The target is a tail assembly chaperone.

Target sequence: MAAPKKKTAAAALAEAEQAEGTYARIQREAAEMRKKAGSSSQDLEPYVIDDVEPPIIIHPPSVDGQLTIAENVGPKGEIRVSSIRTVLRALTGENFDRVYELVKDGDEFDLVALINDIRGHFKPGSGSDDVPGKSRR

Starting binder sequence: SRKSLTLTAERDPDDPDEVILTMTFTDKDGKTTTFRLSVDVSDARSAFENMFDRMKKRYFADFDDDDLEILAEGNFDDDRPFRRVTVRVR

Modelled complex:
Amino acid sequence: MAAPKKKTAAAALAEAEQAEGTYARIQREAAEMRKKAGSSSQDLEPYVIDDVEPPIIIHPPSVDGQLTIAENVGPKGEIRVSSIRTVLRALTGENFDRVYELVKDGDEFDLVALINDIRGHFKPGSGSDDVPGKSRR
Amino acid sequence: SRKSLTLTAERDPDDPDEVILTMTFTDKDGKTTTFRLSVDVSDARSAFENMFDRMKKRYFADFDDDDLEILAEGNFDDDRPFRRVTVRVR
């Protein structure tokens, strides 16, 4: 038998069509991981700030928001002071203006405490550890 | 436990241009809360001093200075900046 030969374009396309695509495989593996974990960030209750009327209801951050957060938080959880607003925006999405109005007159630690509370609420491990309904408190 | 606040500034071992500020607050029930921030080394003294002043005002406003114990070590003038200040009720 000859060494492996170059494929024609038609043969390469046919193999690609029969094989599960790379991204489809990743999605299937992620779904399996969600089932093994019993829950995922996609299933978490919203984070609710009920000190105001109407309450601020914050849904899990998008993947883009999560990447923005990861780029701006160090390995010990430290947040760059110049990036606090960016991280808060990534966490709160459409609710940013309302949330910022609550904390704008506080100090950096008020902002970081809020950021860390929201992040902790949406971490998958935190949801599997306890009763999810306590996310409101 | 005594109500206390500790603010520590240490150079980031992985980034020589950054200082990590760690605040730890312990309430009268012994519950501890810790926050970490990073700042450019050139801003570290100012950030440390401003944060300490704000936190002292925020958490110890009801105490005269005579009721507080302040413990300080390090400074920003050394080659390896390190500063820690603790305030607690006597």
């Amino acid at each position: 038998m000859a060494a492996p030969k170059k494929k024609t374009a038609a043969a390469a396309l046919a193999e690609a069509e029969q094989a599960e695509g790379t991204y489809a495989r990743i999605q299937r593996e992620a779904a399996e991981m969600r089932k093994k974990a019993g829950s995922s960030s996609q299933d978490l209750e919203p984070y609710v700030i009920d000190d105001v009327e109407p309450p601020i209801i914050i849904h899990p951050p998008s993947v883009d928001g999560q990447l923005t957060i990861a780029e701006n938080v160090g390995p010990k959880g430290e947040i760059r002071v110049s990036s606090i607003r960016t991280v808060l925006r990534a966490l709160t999405g459409e609710n940013f203006d309302r949330v910022y109005e609550l904390v704008k007159d506080g100090d950096e630690f008020d902002l970081v405490a809020l950021i860390n509370d929201i992040r902790g609420h949406f971490k998958p491990g935190s949801g599997s550890d306890d009763v999810p309904g306590k996310s409101r408190r | 436990s005594r109500k206390s606040l500790t603010l520590t500034a240490e150079r980031d071992p992985d980034d020589p241009d950054e200082v990590i500020l760690t605040m730890t607050f312990t309430d009268k029930d012994g519950k501890t809360t810790t926050f970490r921030l990073s700042v450019d080394v050139s801003d570290a003294r100012s950030a440390f001093e401003n944060m300490f002043d704000r936190m002292k005002k925020r958490y110890f406003a009801d105490f005269d200075d005579d009721d507080l114990e302040i413990l300080a070590e390090g400074n920003f003038d050394d080659d390896r900046p390190f500063r820690r200040v603790t305030v607690r009720v006597r």

Every structure and outcome here comes from computation, with no affinity actually measured.

We begin with D12->T + R58->Y. The binder's loop residue D12 sits near the like-charged target E78, and its helix residue R58 forms a salt bridge with target D110. Predicted affinity is lower. The model cannot place this binder with confidence; losing the positive charge opposite D110 is one possible cause.

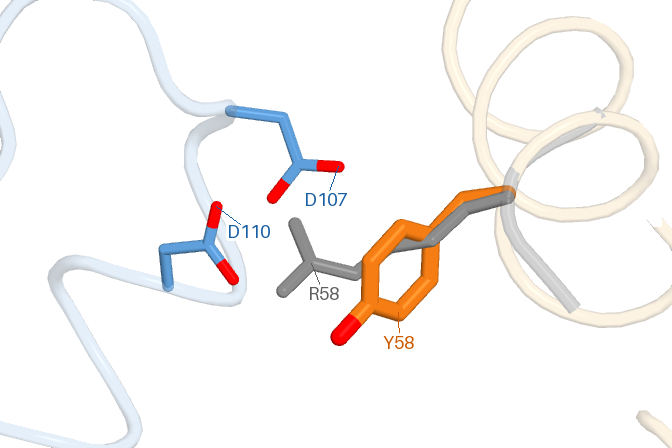
R58->Y overlaid on the parent pose near D107 and D110, with the old side chain gray, the new one orange and target residues blue. These views use one predicted model apiece and draw its polar contacts as dashes; only those that persist from model to model count as bonds in the text.

Next comes R36->F + M51->E + R54->Y. On the binder's third strand, R36 lies against target K76 and E78 and pairs its backbone with I79. In the helix, M51 touches target F109 and R54 pairs with target E108. This variant ranks worse, with no reliable pose. Removing two arginines and adding a glutamate may suit this largely acidic surface poorly.

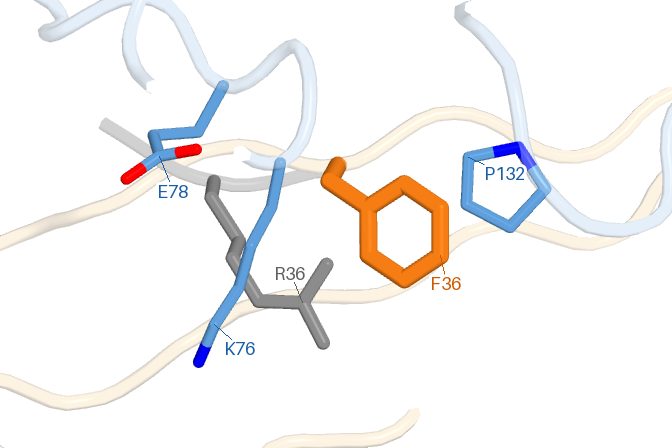
R36->F with target K76, E78 and P132.

In L7->I + L37->V, binder L7 has no persistent target contact, while L37, on the third strand, rests on target I79 and V81. The pair is predicted to weaken binding. Both mutations are conservative, and without a dependable complex the contacts offer no explanation.

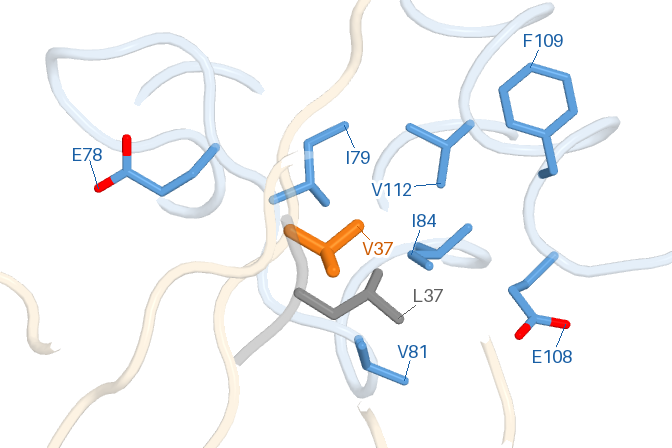
L37->V amid target residues including I79, V81 and F109.

Now consider R36->F + S38->Y + R58->H. Binder R36 and S38 make backbone hydrogen bonds to the target strand around I79 and V81, and R58 pairs with target D110. We get what is expected to be a weaker binder, its placement uncertain. Two new rings might crowd the strand pairing, and mostly neutral histidine is a poor partner for aspartate.

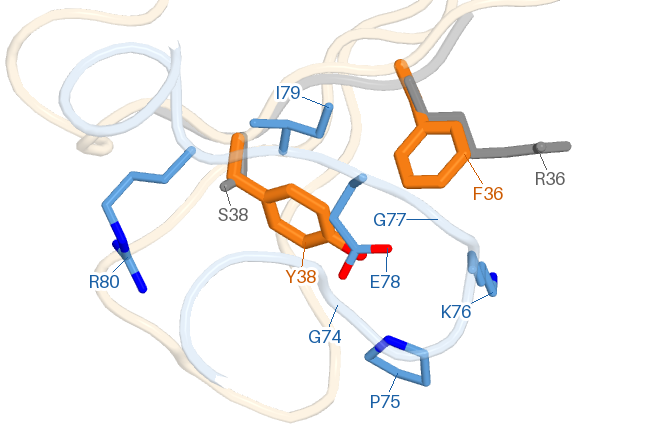
R36->F + S38->Y overlaid on the parent pose, along target G74 through R80.

D12->E + F35->Y + R58->E changes the binder's aspartate near target E78, its strand phenylalanine against target F109, V112 and A113, and its arginine at target D110. The combination ranks worse and gives no trustworthy pose. Setting a glutamate opposite D110 would turn attraction into repulsion, though the other mutations may contribute.

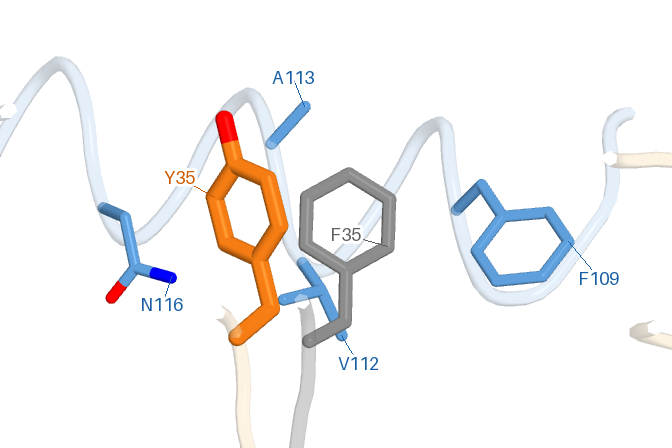
F35->Y beside target F109, V112, A113 and N116.

With R36->S + L37->Q + R58->P, we replace the binder residues touching target K76 and E78, I79 and V81, and D110, respectively. Predicted affinity falls, and the binding mode is unresolved. Glutamine brings a polar group to a hydrophobic patch, and proline can disrupt a helix, so there are several suspects.

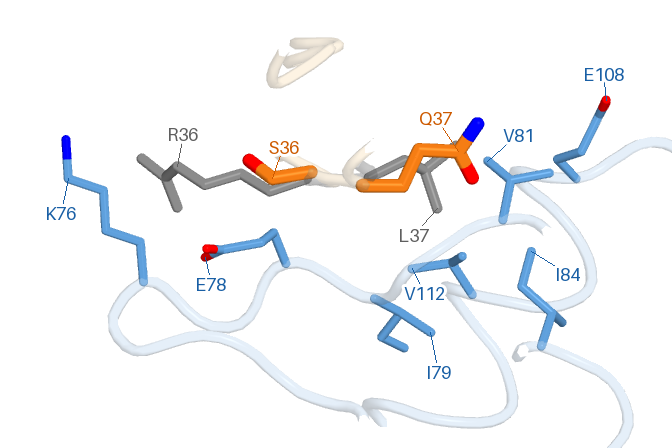
L37->Q + R36->S overlaid on the parent pose, near target residues including E78, I79 and V81.

Then we have I20->Y + M55->L. Binder I20, on the second strand, leans on target E78, and M55, in the helix, on target F109. These mutations are predicted to weaken binding. No convincing pose emerges, so we cannot tell whether the larger ring or the branched leucine is responsible.

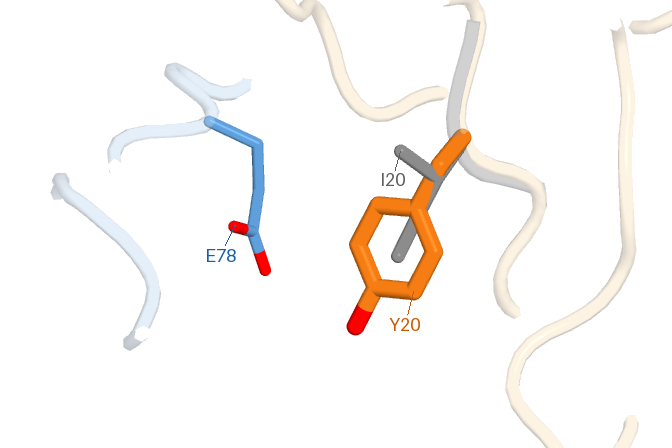
I20->Y overlaid on the parent pose beside target E78.

R36->Y + R58->E removes the binder arginines beside target E78 and D110. The variant ranks below the parent sequence and cannot be docked reliably. Plausibly, the shift toward negative charge is unwelcome beside those carboxylates.

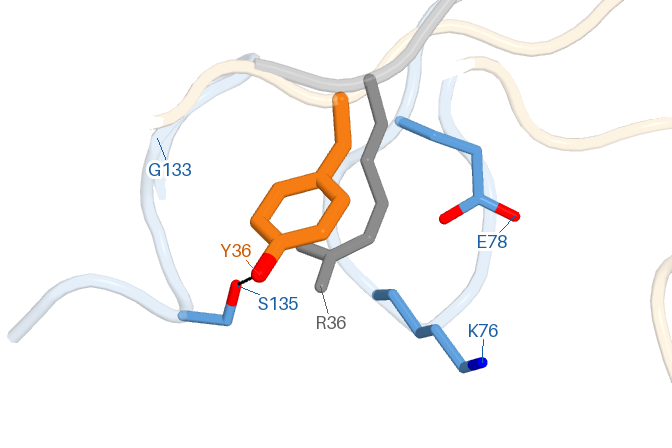
R36->Y with target K76, E78, G133 and S135.

Take I20->V + L37->W, where binder I20 contacts target E78 and L37 contacts target I79 and V81. A weaker binder is expected. Its position is uncertain, but tryptophan may be too large for the space leucine occupies.

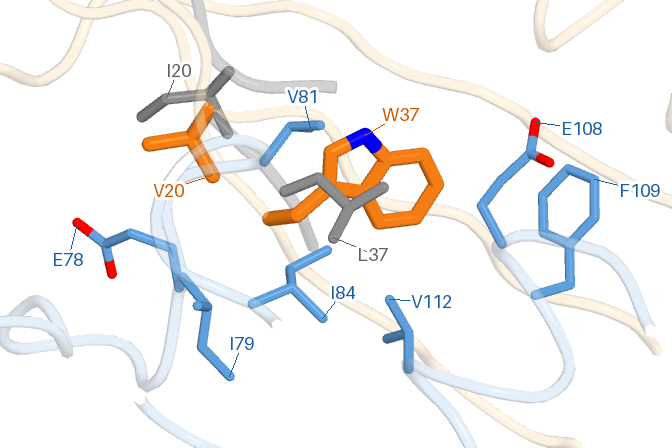
L37->W + I20->V near target residues including E78, I79 and V81.

E18->Q + M23->F alters the binder's second strand, where E18 forms a salt bridge with target R80 and M23 meets target F109. Predicted affinity is lower, again without a credible pose. A rigid ring might fit poorly against F109, although the two mutations are not separated.

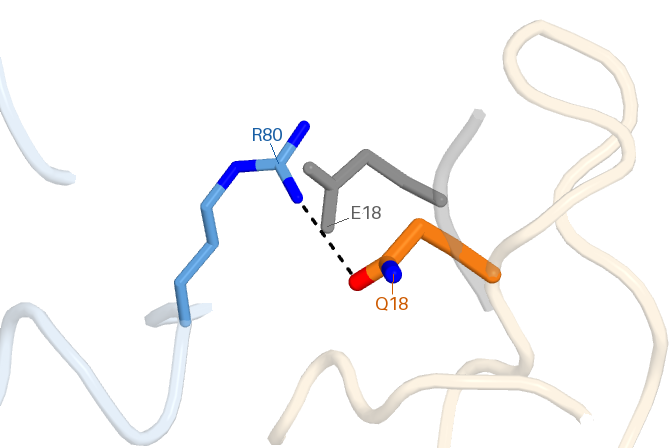
E18->Q beside target R80.

In I20->E + M23->I + S38->D, binder I20 and M23 touch target E78 and F109, and S38 pairs its backbone with target I79 and V81. This one ranks worse. The complex is poorly defined, perhaps because two added carboxylates would lie near E78.

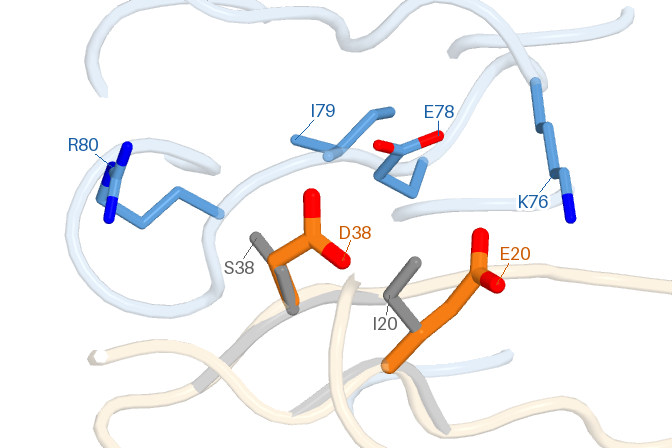
S38->D + I20->E overlaid on the parent pose, with target K76, E78, I79 and R80.

We turn to M23->L + T34->I + M55->Q. Both binder methionines lie against target F109, while T34, on the third strand, has no lasting contact. Predicted affinity is much higher, and this becomes the parent sequence.

L23 keeps the contact with F109. Q55 keeps it too, and adds a hydrogen bond to target D107. Glutamine plausibly suits this border, laying its methylenes against the ring and offering its amide to an acid. I34 makes no stable contact, though isoleucine may favor the strand. No mutation can take the credit alone.

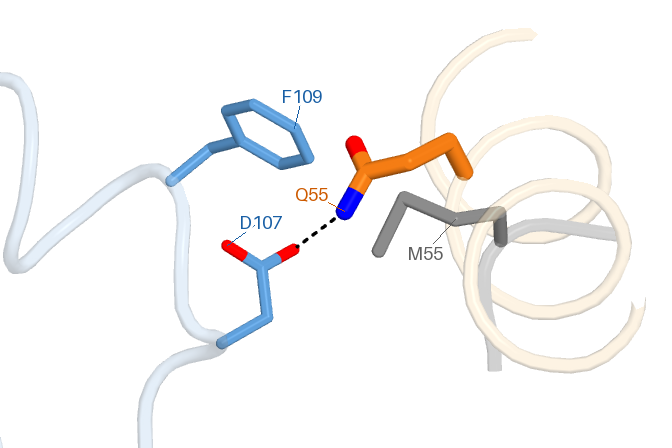
M55->Q with target D107 and F109.

On that parent sequence we try F35->N + R58->K. Binder F35 covers target F109, V112 and A113, and R58 now bridges to both target D107 and D110. The pair is predicted to strengthen binding greatly, and we carry it forward.

N35 retains those neighbors and adds a hydrogen bond to target N116, while K58 keeps the salt bridge to D110. Elsewhere in the binder, L7 and L21 now reach F109, I20 gains contact with E78, and L37 loses I79. Perhaps the smaller asparagine lets the sheet settle around F109, with lysine preserving the needed charge, but their effects are not isolated.

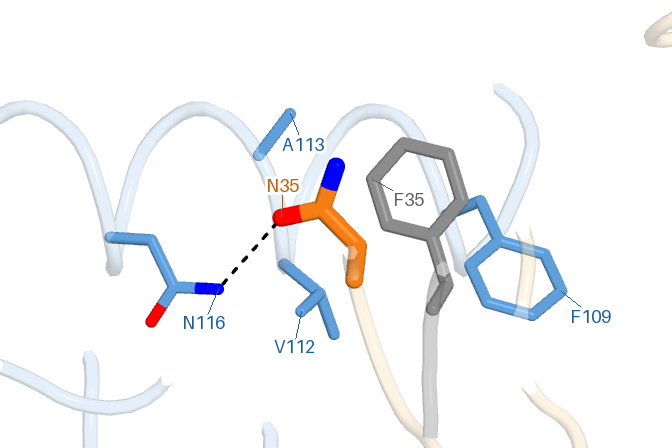
F35->N with target F109, V112, A113 and N116.

Next is D12->T + E18->A + L37->V. Binder D12 remains near target E78, E18 only grazes target R80, and L37 is surrounded by target V81, I84, E108, F109 and V112. Predicted affinity is essentially unchanged, so the parent sequence stays.

T12 and A18 make no sustained contacts, and V37 keeps V81, F109 and V112. Binder L21 also loses F109, and Q55 loses a hydrogen bond to D110. Relief of repulsion might offset these losses. D12->T and L37->V both appeared in variants that ranked worse, so the surrounding sequence seems to matter.

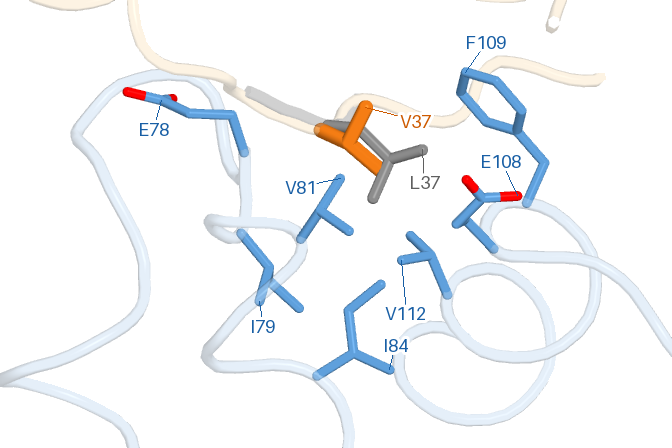
L37->V among target residues including V81, I84, F109 and V112.

E18->D + I34->V shortens two binder strand residues that just brush target R80 and N116, respectively. The variant ranks about level with the parent sequence, which we keep. D18 forms a salt bridge with R80, and V34 skims target G133. An exposed ion pair may add little, since water competes for both charges.

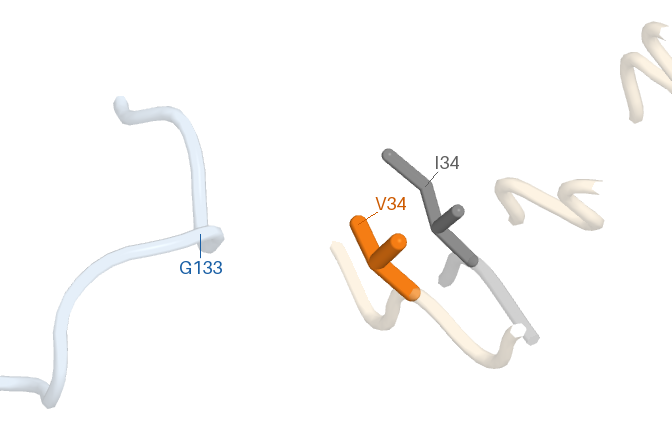
I34->V near target G133.

D40->P + A47->I + D78->V changes binder residues in the third strand, the helix and a loop, none in regular contact with the target. The result is expected to be a weaker binder and is set aside. The new residues make no regular contact either, and binder D15 gains a salt bridge to target R80. Contacts do not explain the decline; proline might disturb the strand.

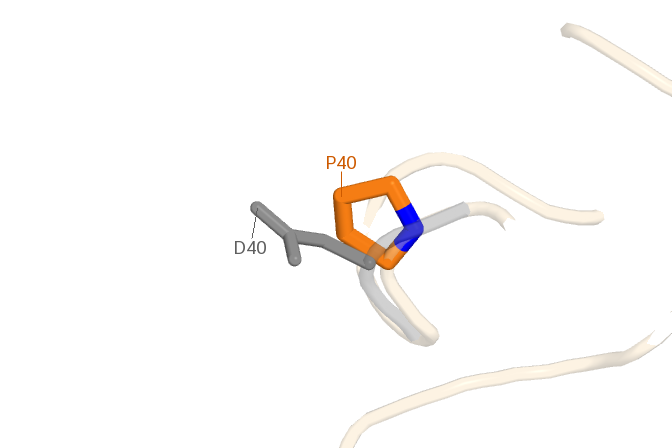
D40->P, with no target residue close enough to draw.

Now L7->M + L23->W replaces two binder leucines that both press on target F109. Predicted affinity drops. W23 touches target F109 and V112, and binder N50 reaches F109, but M7 loses its contact. Binder N35 also loses F109 and V112, and L37 loses target I84. The bulky tryptophan may be displacing its neighbors.

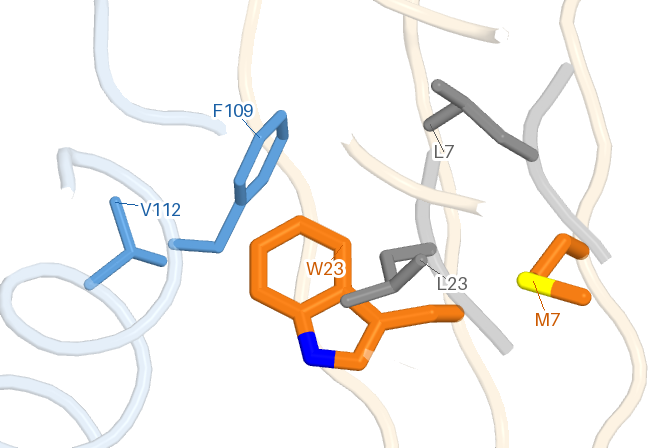
L23->W + L7->M with target F109 and V112.

The best design overall carries M23->L + T34->I + F35->N + M55->Q + R58->K. It ranks far better than the start, and its interface is confidently predicted.

Final sequence: SRKSLTLTAERDPDDPDEVILTLTFTDKDGKTTINRLSVDVSDARSAFENMFDRQKKKYFADFDDDDLEILAEGNFDDDRPFRRVTVRVR

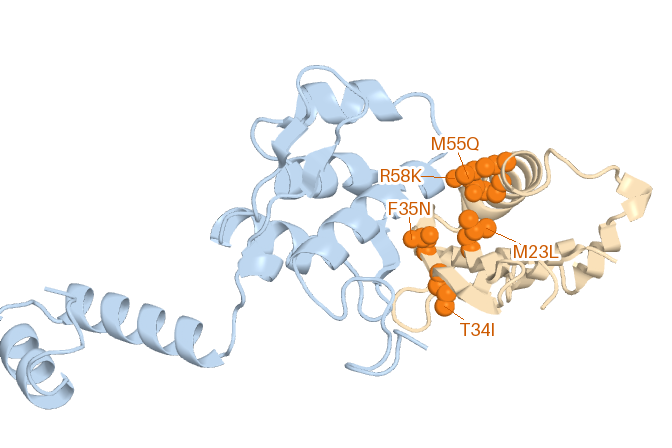
The final complex, with the target pale blue, the binder pale orange and the mutated side chains as orange spheres.

So what does this target want? The predictions favor enclosing target F109 with moderately sized hydrophobic side chains, here binder L7, L21, L23 and M51, with L37 also reaching target V81, I84 and V112. They favor a binder strand whose backbone, at positions 36 and 38, pairs with target I79 and V81.

Around that core, they favor amides at binder positions 35 and 55, hydrogen bonding to target N116 and to D107 and D110. Positive side chains at 54 and 58 complement those same aspartates, and R36 lies beside target E78. Extra salt bridges to target R80 bring no evident predicted gain.

The mutations to avoid are aromatic rings at binder positions 23, 36 and 37, new acids facing the target's acids, loss of the positive charge at 58, and proline in a strand or helix. Each was tried only alongside other mutations, so these cautions remain inferences.